Editing a minibinder against a polyketide cyclase

The target is a polyketide cyclase from Burkholderiales: MRTLNITVTLAVEPDAVMAYAADPRNLPHWAPGFARGIEPEGDEWVVHTDQGPVRLWFTPPNADGILDHVVRLPNGEEIMNTMRVLAHESGSTVSFVLHQRAGMSEAQFEQDAELVRADLLNLKALLED

The starting design is a 70-residue minibinder: SEDEEIDTELRAEIISAQNILAHRRMHLKEAQERGASEEEIRSKQSKVAKYERKLAELQAIYEERQRAKQ

Predicted structure:
Amino acid sequence: MRTLNITVTLAVEPDAVMAYAADPRNLPHWAPGFARGIEPEGDEWVVHTDQGPVRLWFTPPNADGILDHVVRLPNGEEIMNTMRVLAHESGSTVSFVLHQRAGMSEAQFEQDAELVRADLLNLKALLED
Amino acid sequence: SEDEEIDTELRAEIISAQNILAHRRMHLKEAQERGASEEEIRSKQSKVAKYERKLAELQAIYEERQRAKQ
């Protein structure tokens, strides 16, 4: 079972990164491989993916750089994603911890890592422009 | 291996460039439909062109690396 800590650095202050990334409505803009669209539903969100709708619980806005969230699949499985924004020099580092789930092949894990890296690069590009 | 890590990073950069290019093309199209100023249109066209060049460069680097493995 592998774990990767995927990071990018941004020339943007942590508060500005948090203001954008902590709002789940922005997911389709920086994580389009996951979220085609998103709608609020109660205290959670419904995310429309290529594989159908899933539920998302997102950490409430905070001053601690926490972007943790839980994806709940239709079969009841929950995927906890640890994501953080840390001050780094005059900007920020964003970190996403990716875990290889039980039954996930090495190839699937590498593909997931590639997509997460692309999403963080999207976040960087959108915020730095 | 080091080669595998480089290729993984390049593929992620290509995917990201494709995503950002699509996003910028959408904003350009919206601005054109809205009747935005010539200055705004030129600015958005420049942002699209930047990512068209970036994507082409990344693809060329990736393709050269794949050929070198043959």

All structures and outcomes here are computed rather than measured, so read every effect on binding as a prediction.

The first trial gives the binder Ser16→Thr, and it is predicted to be a much weaker hit than the starting design. Ser16, on the binder's first helix, sits against the target's Ala118 and Leu121 and hydrogen bonds to its Asn122. With threonine, no reliable bound arrangement emerges. The hydroxyl is still there, so the added methyl group may be the problem. The starting design remains the current lead.

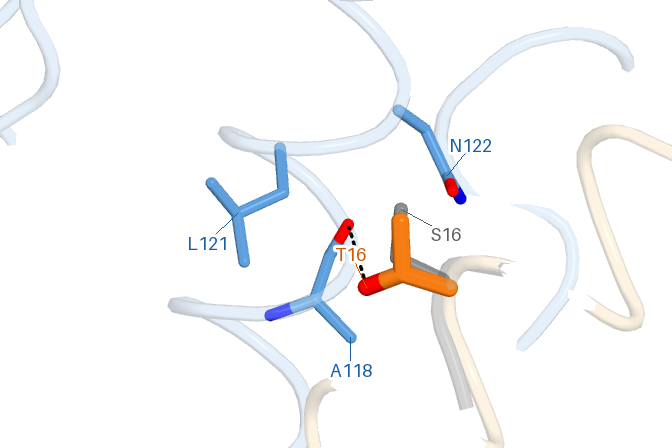
Ser16→Thr, with the old side chain in gray, the new one in orange, and target residues Ala118, Leu121 and Asn122 in blue. Here and below, any dashes link polar atoms that lie close in one sampled model; the description keeps to bonds found in a majority of the models.

Binding after Glu9→Trp/Ala12→His is predicted to be reduced. On the first helix, Glu9 forms a salt bridge with the target's Arg117, while Ala12 nestles against the target's Glu114, Arg117 and Ala118. The variant cannot be placed with confidence. Losing the charge, adding bulky rings, or both could be responsible.

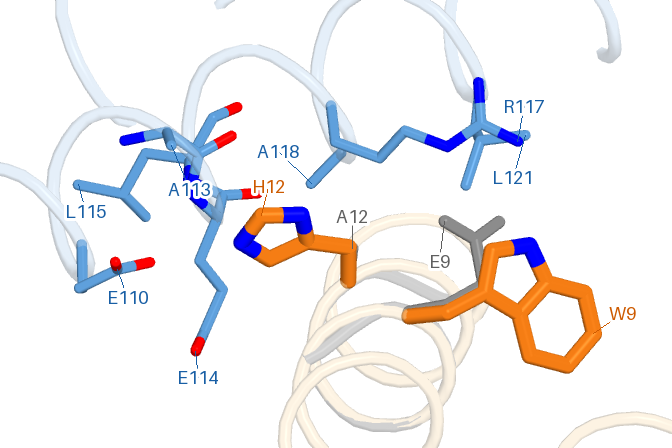
Glu9→Trp/Ala12→His overlaid on the earlier pose, near target Glu114, Arg117 and Ala118.

The predicted effect of Arg24→Val is strongly detrimental. Arg24, farther along the same helix, makes a salt bridge with the target's Asp129. Valine has neither the reach nor the charge for that, and the variant's position becomes uncertain, suggesting that the pairing helps anchor the helix.

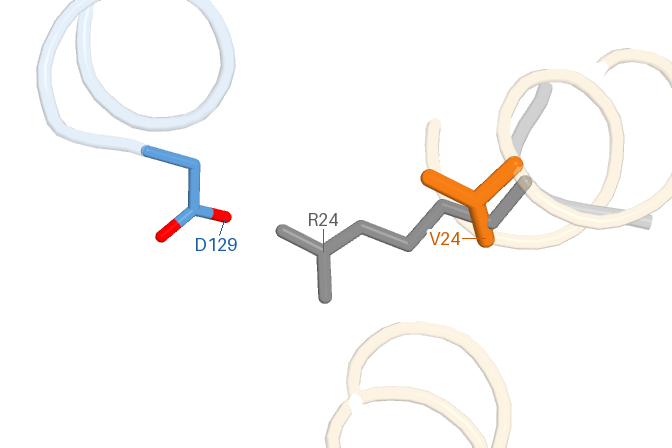
Arg24→Val beside target Asp129.

Bearing Glu13→Gly, the binder is expected to bind much less strongly. Glu13 only grazes the target's Leu121, so contacts do little to explain why no convincing complex forms. Glycine makes a backbone more flexible and may destabilize the binding helix.

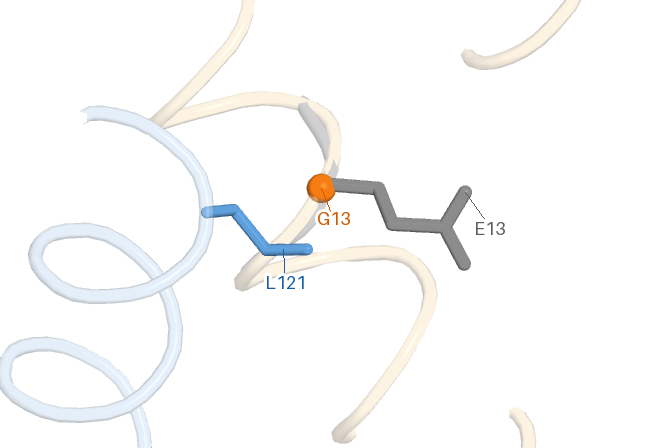
Glu13→Gly overlaid on the earlier pose, near target Leu121.

The Ser16→Met variant looks, in prediction, like a far worse binder than the current lead. Its placement is unresolved. Methionine lacks the hydroxyl that serine offers the target's Asn122, and is probably too long for the space beside the target's Ala118 and Leu121.

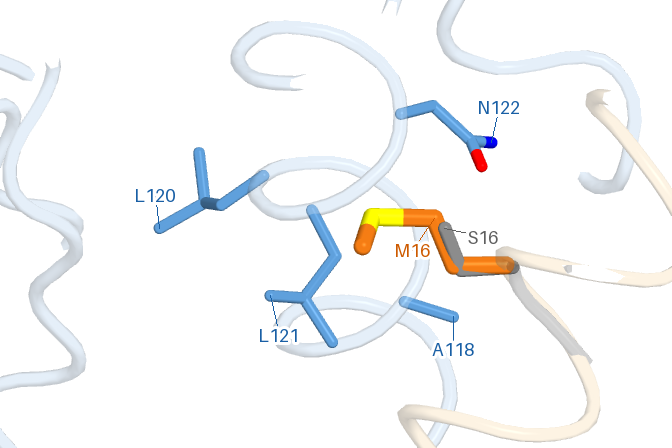
Ser16→Met overlaid on the earlier pose, with target Ala118, Leu121 and Asn122.

Grafting Ala12→Thr onto the current lead greatly loosens its predicted grip. Alanine's lone methyl group fits against the target's Glu114, Arg117 and Ala118, whereas threonine yields no dependable fit. Its branched side chain may crowd this spot, and it is also less at home in a helix.

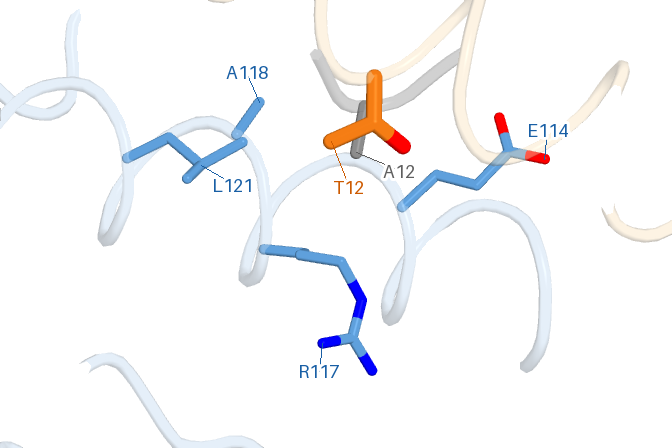
Ala12→Thr among target Glu114, Arg117, Ala118 and Leu121.

With Ser16→Tyr, the binder is a much weaker predicted hit than the current lead. No trustworthy complex emerges. Tyrosine has a hydroxyl, but carries it at the end of a large ring, far from where serine meets the target's Asn122. Together with threonine and methionine, it points to a size limit here.

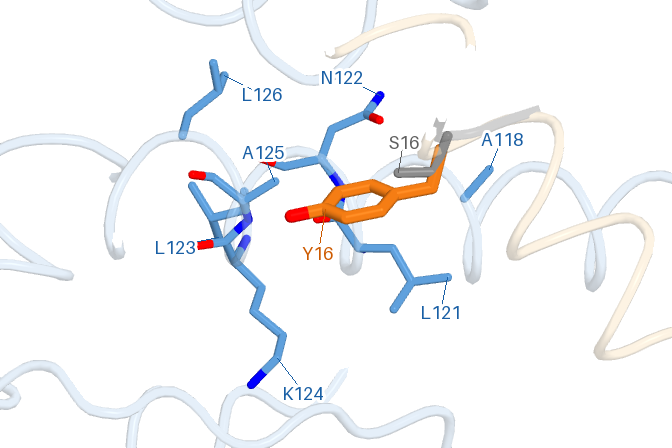
Ser16→Tyr overlaid on the earlier pose, near target Ala118, Leu121, Asn122 and Ala125.

Computed binding after Ile15→Phe is sharply reduced. Ile15, on the first helix, rests on the target's Glu114 and Ala118, and the variant has no clear docking position. Both side chains are hydrophobic, so the size and flat shape of the ring are the likelier trouble.

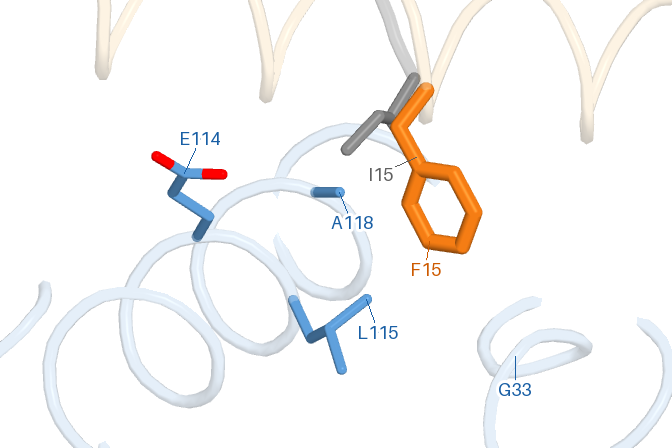
Ile15→Phe with target Gly33, Glu114, Leu115 and Ala118.

The modelled effect of Ala12→His alone is strongly detrimental. Alanine's close fit against the target's Glu114, Arg117 and Ala118 gives way to an uncertain arrangement, plausibly because the ring has no room. Histidine therefore does harm without the accompanying Glu9→Trp, although the pair fares less badly, for reasons the contacts do not reveal.

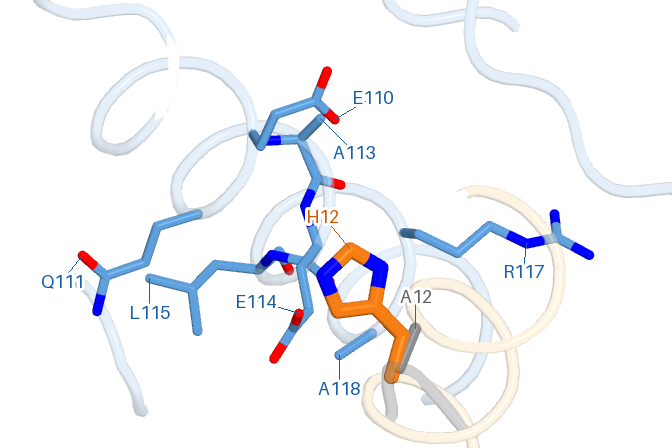
Ala12→His overlaid on the earlier pose, near target Glu114, Arg117 and Ala118.

Bearing His23→Tyr, the binder is predicted to bind less strongly. His23, on the first helix, leans on the target's Leu126. Tyrosine might seem a reasonable partner for leucine, but the variant cannot be reliably positioned. The larger ring may fit less well.

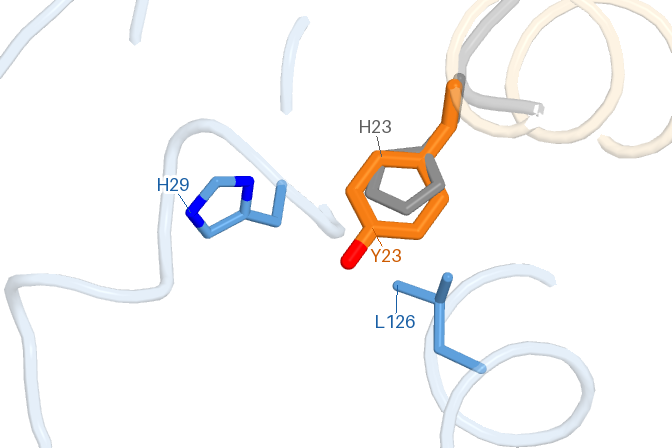
His23→Tyr near target His29 and Leu126.

The Asp3→Ser/Met26→Glu variant looks like a far better binder than the current lead in the predictions. Both positions lie on the first helix, and neither keeps consistent contact with the target before or after, so the contacts do not explain the gain. A change in helix stability or charge distribution is possible, and neither edit can be credited alone. Both are carried forward in the current lead.

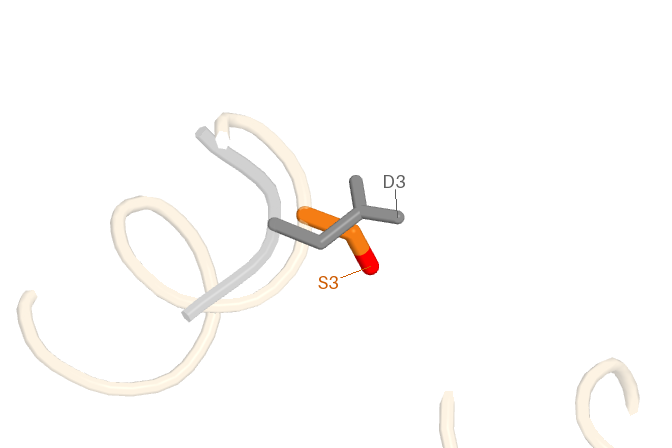
Asp3→Ser, with no target residue close enough to be drawn.

Grafting Thr8→Ser onto the current lead improves its predicted grip. Thr8, early in the first helix, has no lasting contact with the target, but serine touches the target's Glu114 and hydrogen bonds to it. Meanwhile, the binder's Ile15 loses its contact with that glutamate. The unbranched serine may aim its hydroxyl more freely, making the trade worthwhile. This edit joins the current lead.

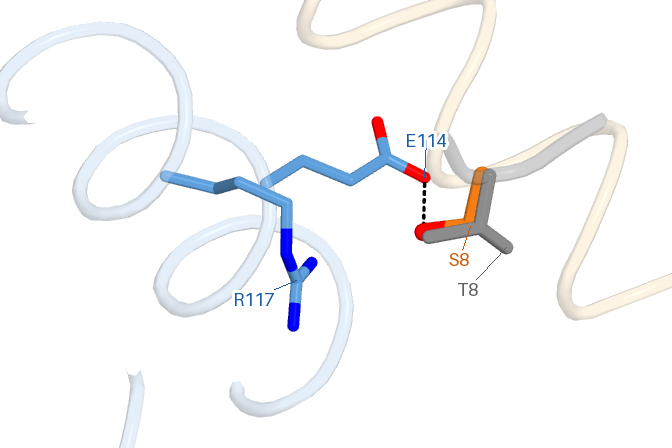
Thr8→Ser beside target Glu114 and Arg117.

With Ala12→Lys/Tyr51→Ile, the binder is predicted to be a much weaker hit. In the current lead, Ala12 lies against the target's Glu114 and Arg117, while Tyr51, on the second helix, just brushes the target's Ala125. The variant finds no convincing placement. Crowding by lysine would match the other results at position 12, but a cost from losing the tyrosine cannot be excluded.

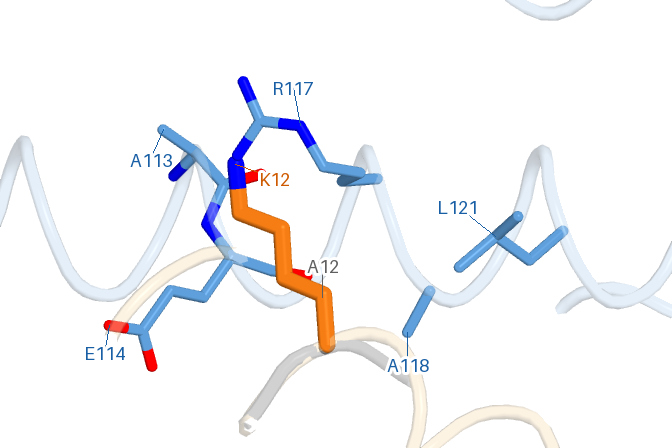
Ala12→Lys overlaid on the earlier pose, near target Glu114, Arg117 and Ala118.

Binding after Ile15→Ser is expected to be greatly reduced. Isoleucine sits against the target's Ala118, which serine hardly reaches. Other packing disappears too: binder Ser8 against target Glu114, binder Ser16 against target Ala118, and binder Ile20 against target Asn122. Given the phenylalanine result, a medium-sized hydrophobic side chain here seems to help seat the whole helix.

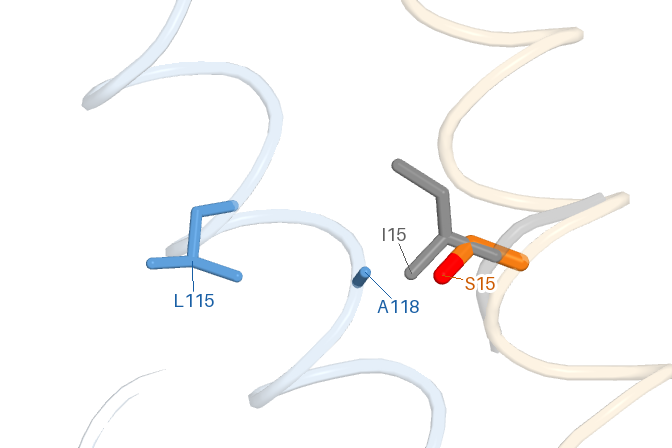
Ile15→Ser near target Leu115 and Ala118.

The computed effect of Ser8→Asp is detrimental. Serine's hydrogen bond and packing with the target's Glu114 vanish, and aspartate makes no stable contact in their place, although the binder's Ile15 touches that glutamate again. A charged aspartate cannot donate the hydrogen bond and is probably repelled by the target's carboxylate.

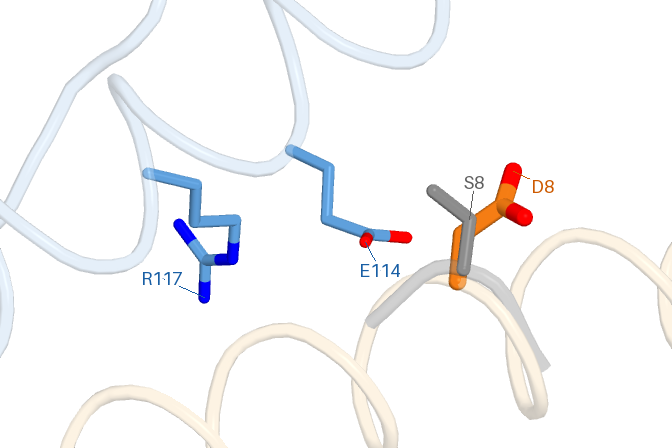
Ser8→Asp beside target Glu114 and Arg117.

Bearing Ala12→Leu/Ser16→Asn, the binder is modelled to bind far less strongly. Ala12 fits against the target's Glu114 and Arg117, and Ser16 hydrogen bonds to the target's Asn122. With both enlarged, the bound arrangement is uncertain. Crowding is again a reasonable explanation, though the two effects cannot be separated.

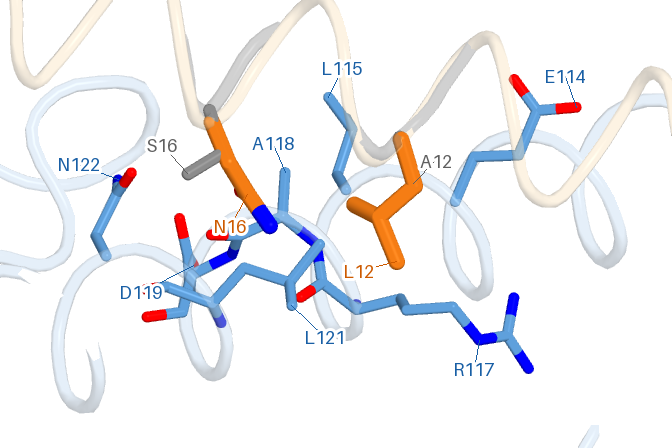
Ala12→Leu/Ser16→Asn overlaid on the earlier pose, with target Glu114, Arg117, Ala118, Leu121 and Asn122.

The Ser8→Leu/Arg11→His variant is predicted to be a far worse binder than the current lead. Leucine gives up serine's hydrogen bond to the target's Glu114 and rests on the target's Glu110 instead. One helical turn along, histidine still touches Glu114 but replaces arginine's salt bridge with a hydrogen bond. Either change, or both, could weaken the hold on this glutamate.

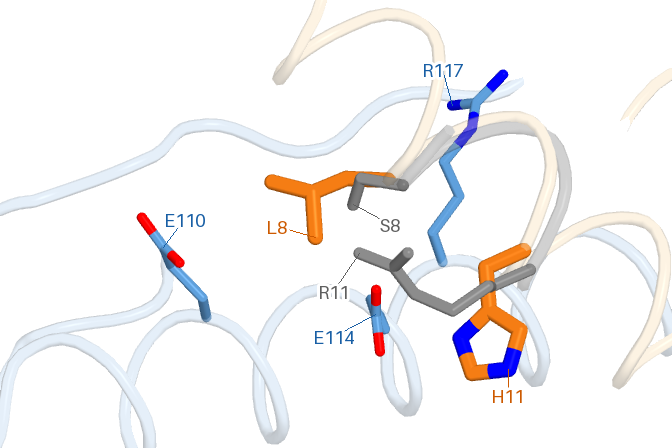
Ser8→Leu/Arg11→His with target Glu110, Glu114 and Arg117.

The best design overall carries Asp3→Ser/Thr8→Ser/Met26→Glu, has a confidently modelled interface, and is predicted to bind far better than the start: SESEEIDSELRAEIISAQNILAHRREHLKEAQERGASEEEIRSKQSKVAKYERKLAELQAIYEERQRAKQ

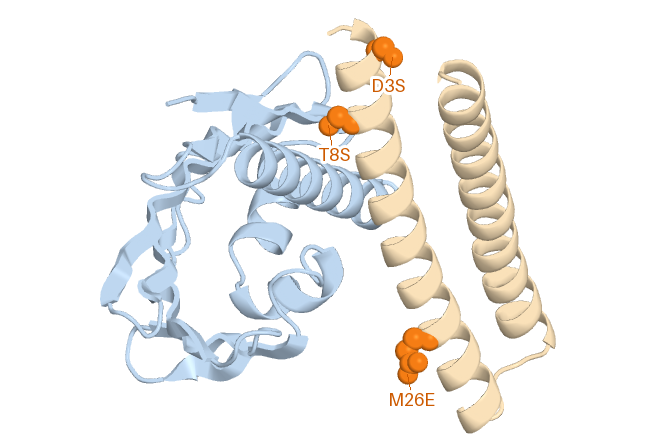
The final complex, with the target in pale blue, the binder in pale orange, and side chains that differ from the start as orange spheres.

Against this target, the predictions favor a closely seated helix with small residues at the middle of its binding face. The binder's Ala12 and Ser16 fill that role, with the serine hydrogen bonding to the target's Asn122, and every variant that enlarges either fares worse. Beside them, position 15 favors a medium-sized hydrophobic residue, isoleucine, over the target's Ala118. Position 23 prefers histidine to tyrosine against the target's Leu126.

At the ends of the interface, the predictions favor partners for the target's acidic residues. Target Glu114 takes a hydrogen bond from binder Ser8 and a salt bridge from binder Arg11, while target Asp129 pairs with binder Arg24 and Lys47. The binder's Asn19 and Ile20 add contacts around the target's Asn122, though they, like Lys47, are untested by edits.

The predictions also favor keeping the binder's Ser3 and Glu26 together, despite their lack of steady contacts. They argue against bulk at binder positions 12 and 16, an aromatic or small polar residue at 15, a negative charge at 8, glycine at 13, and losing the long, positive side chain at 24.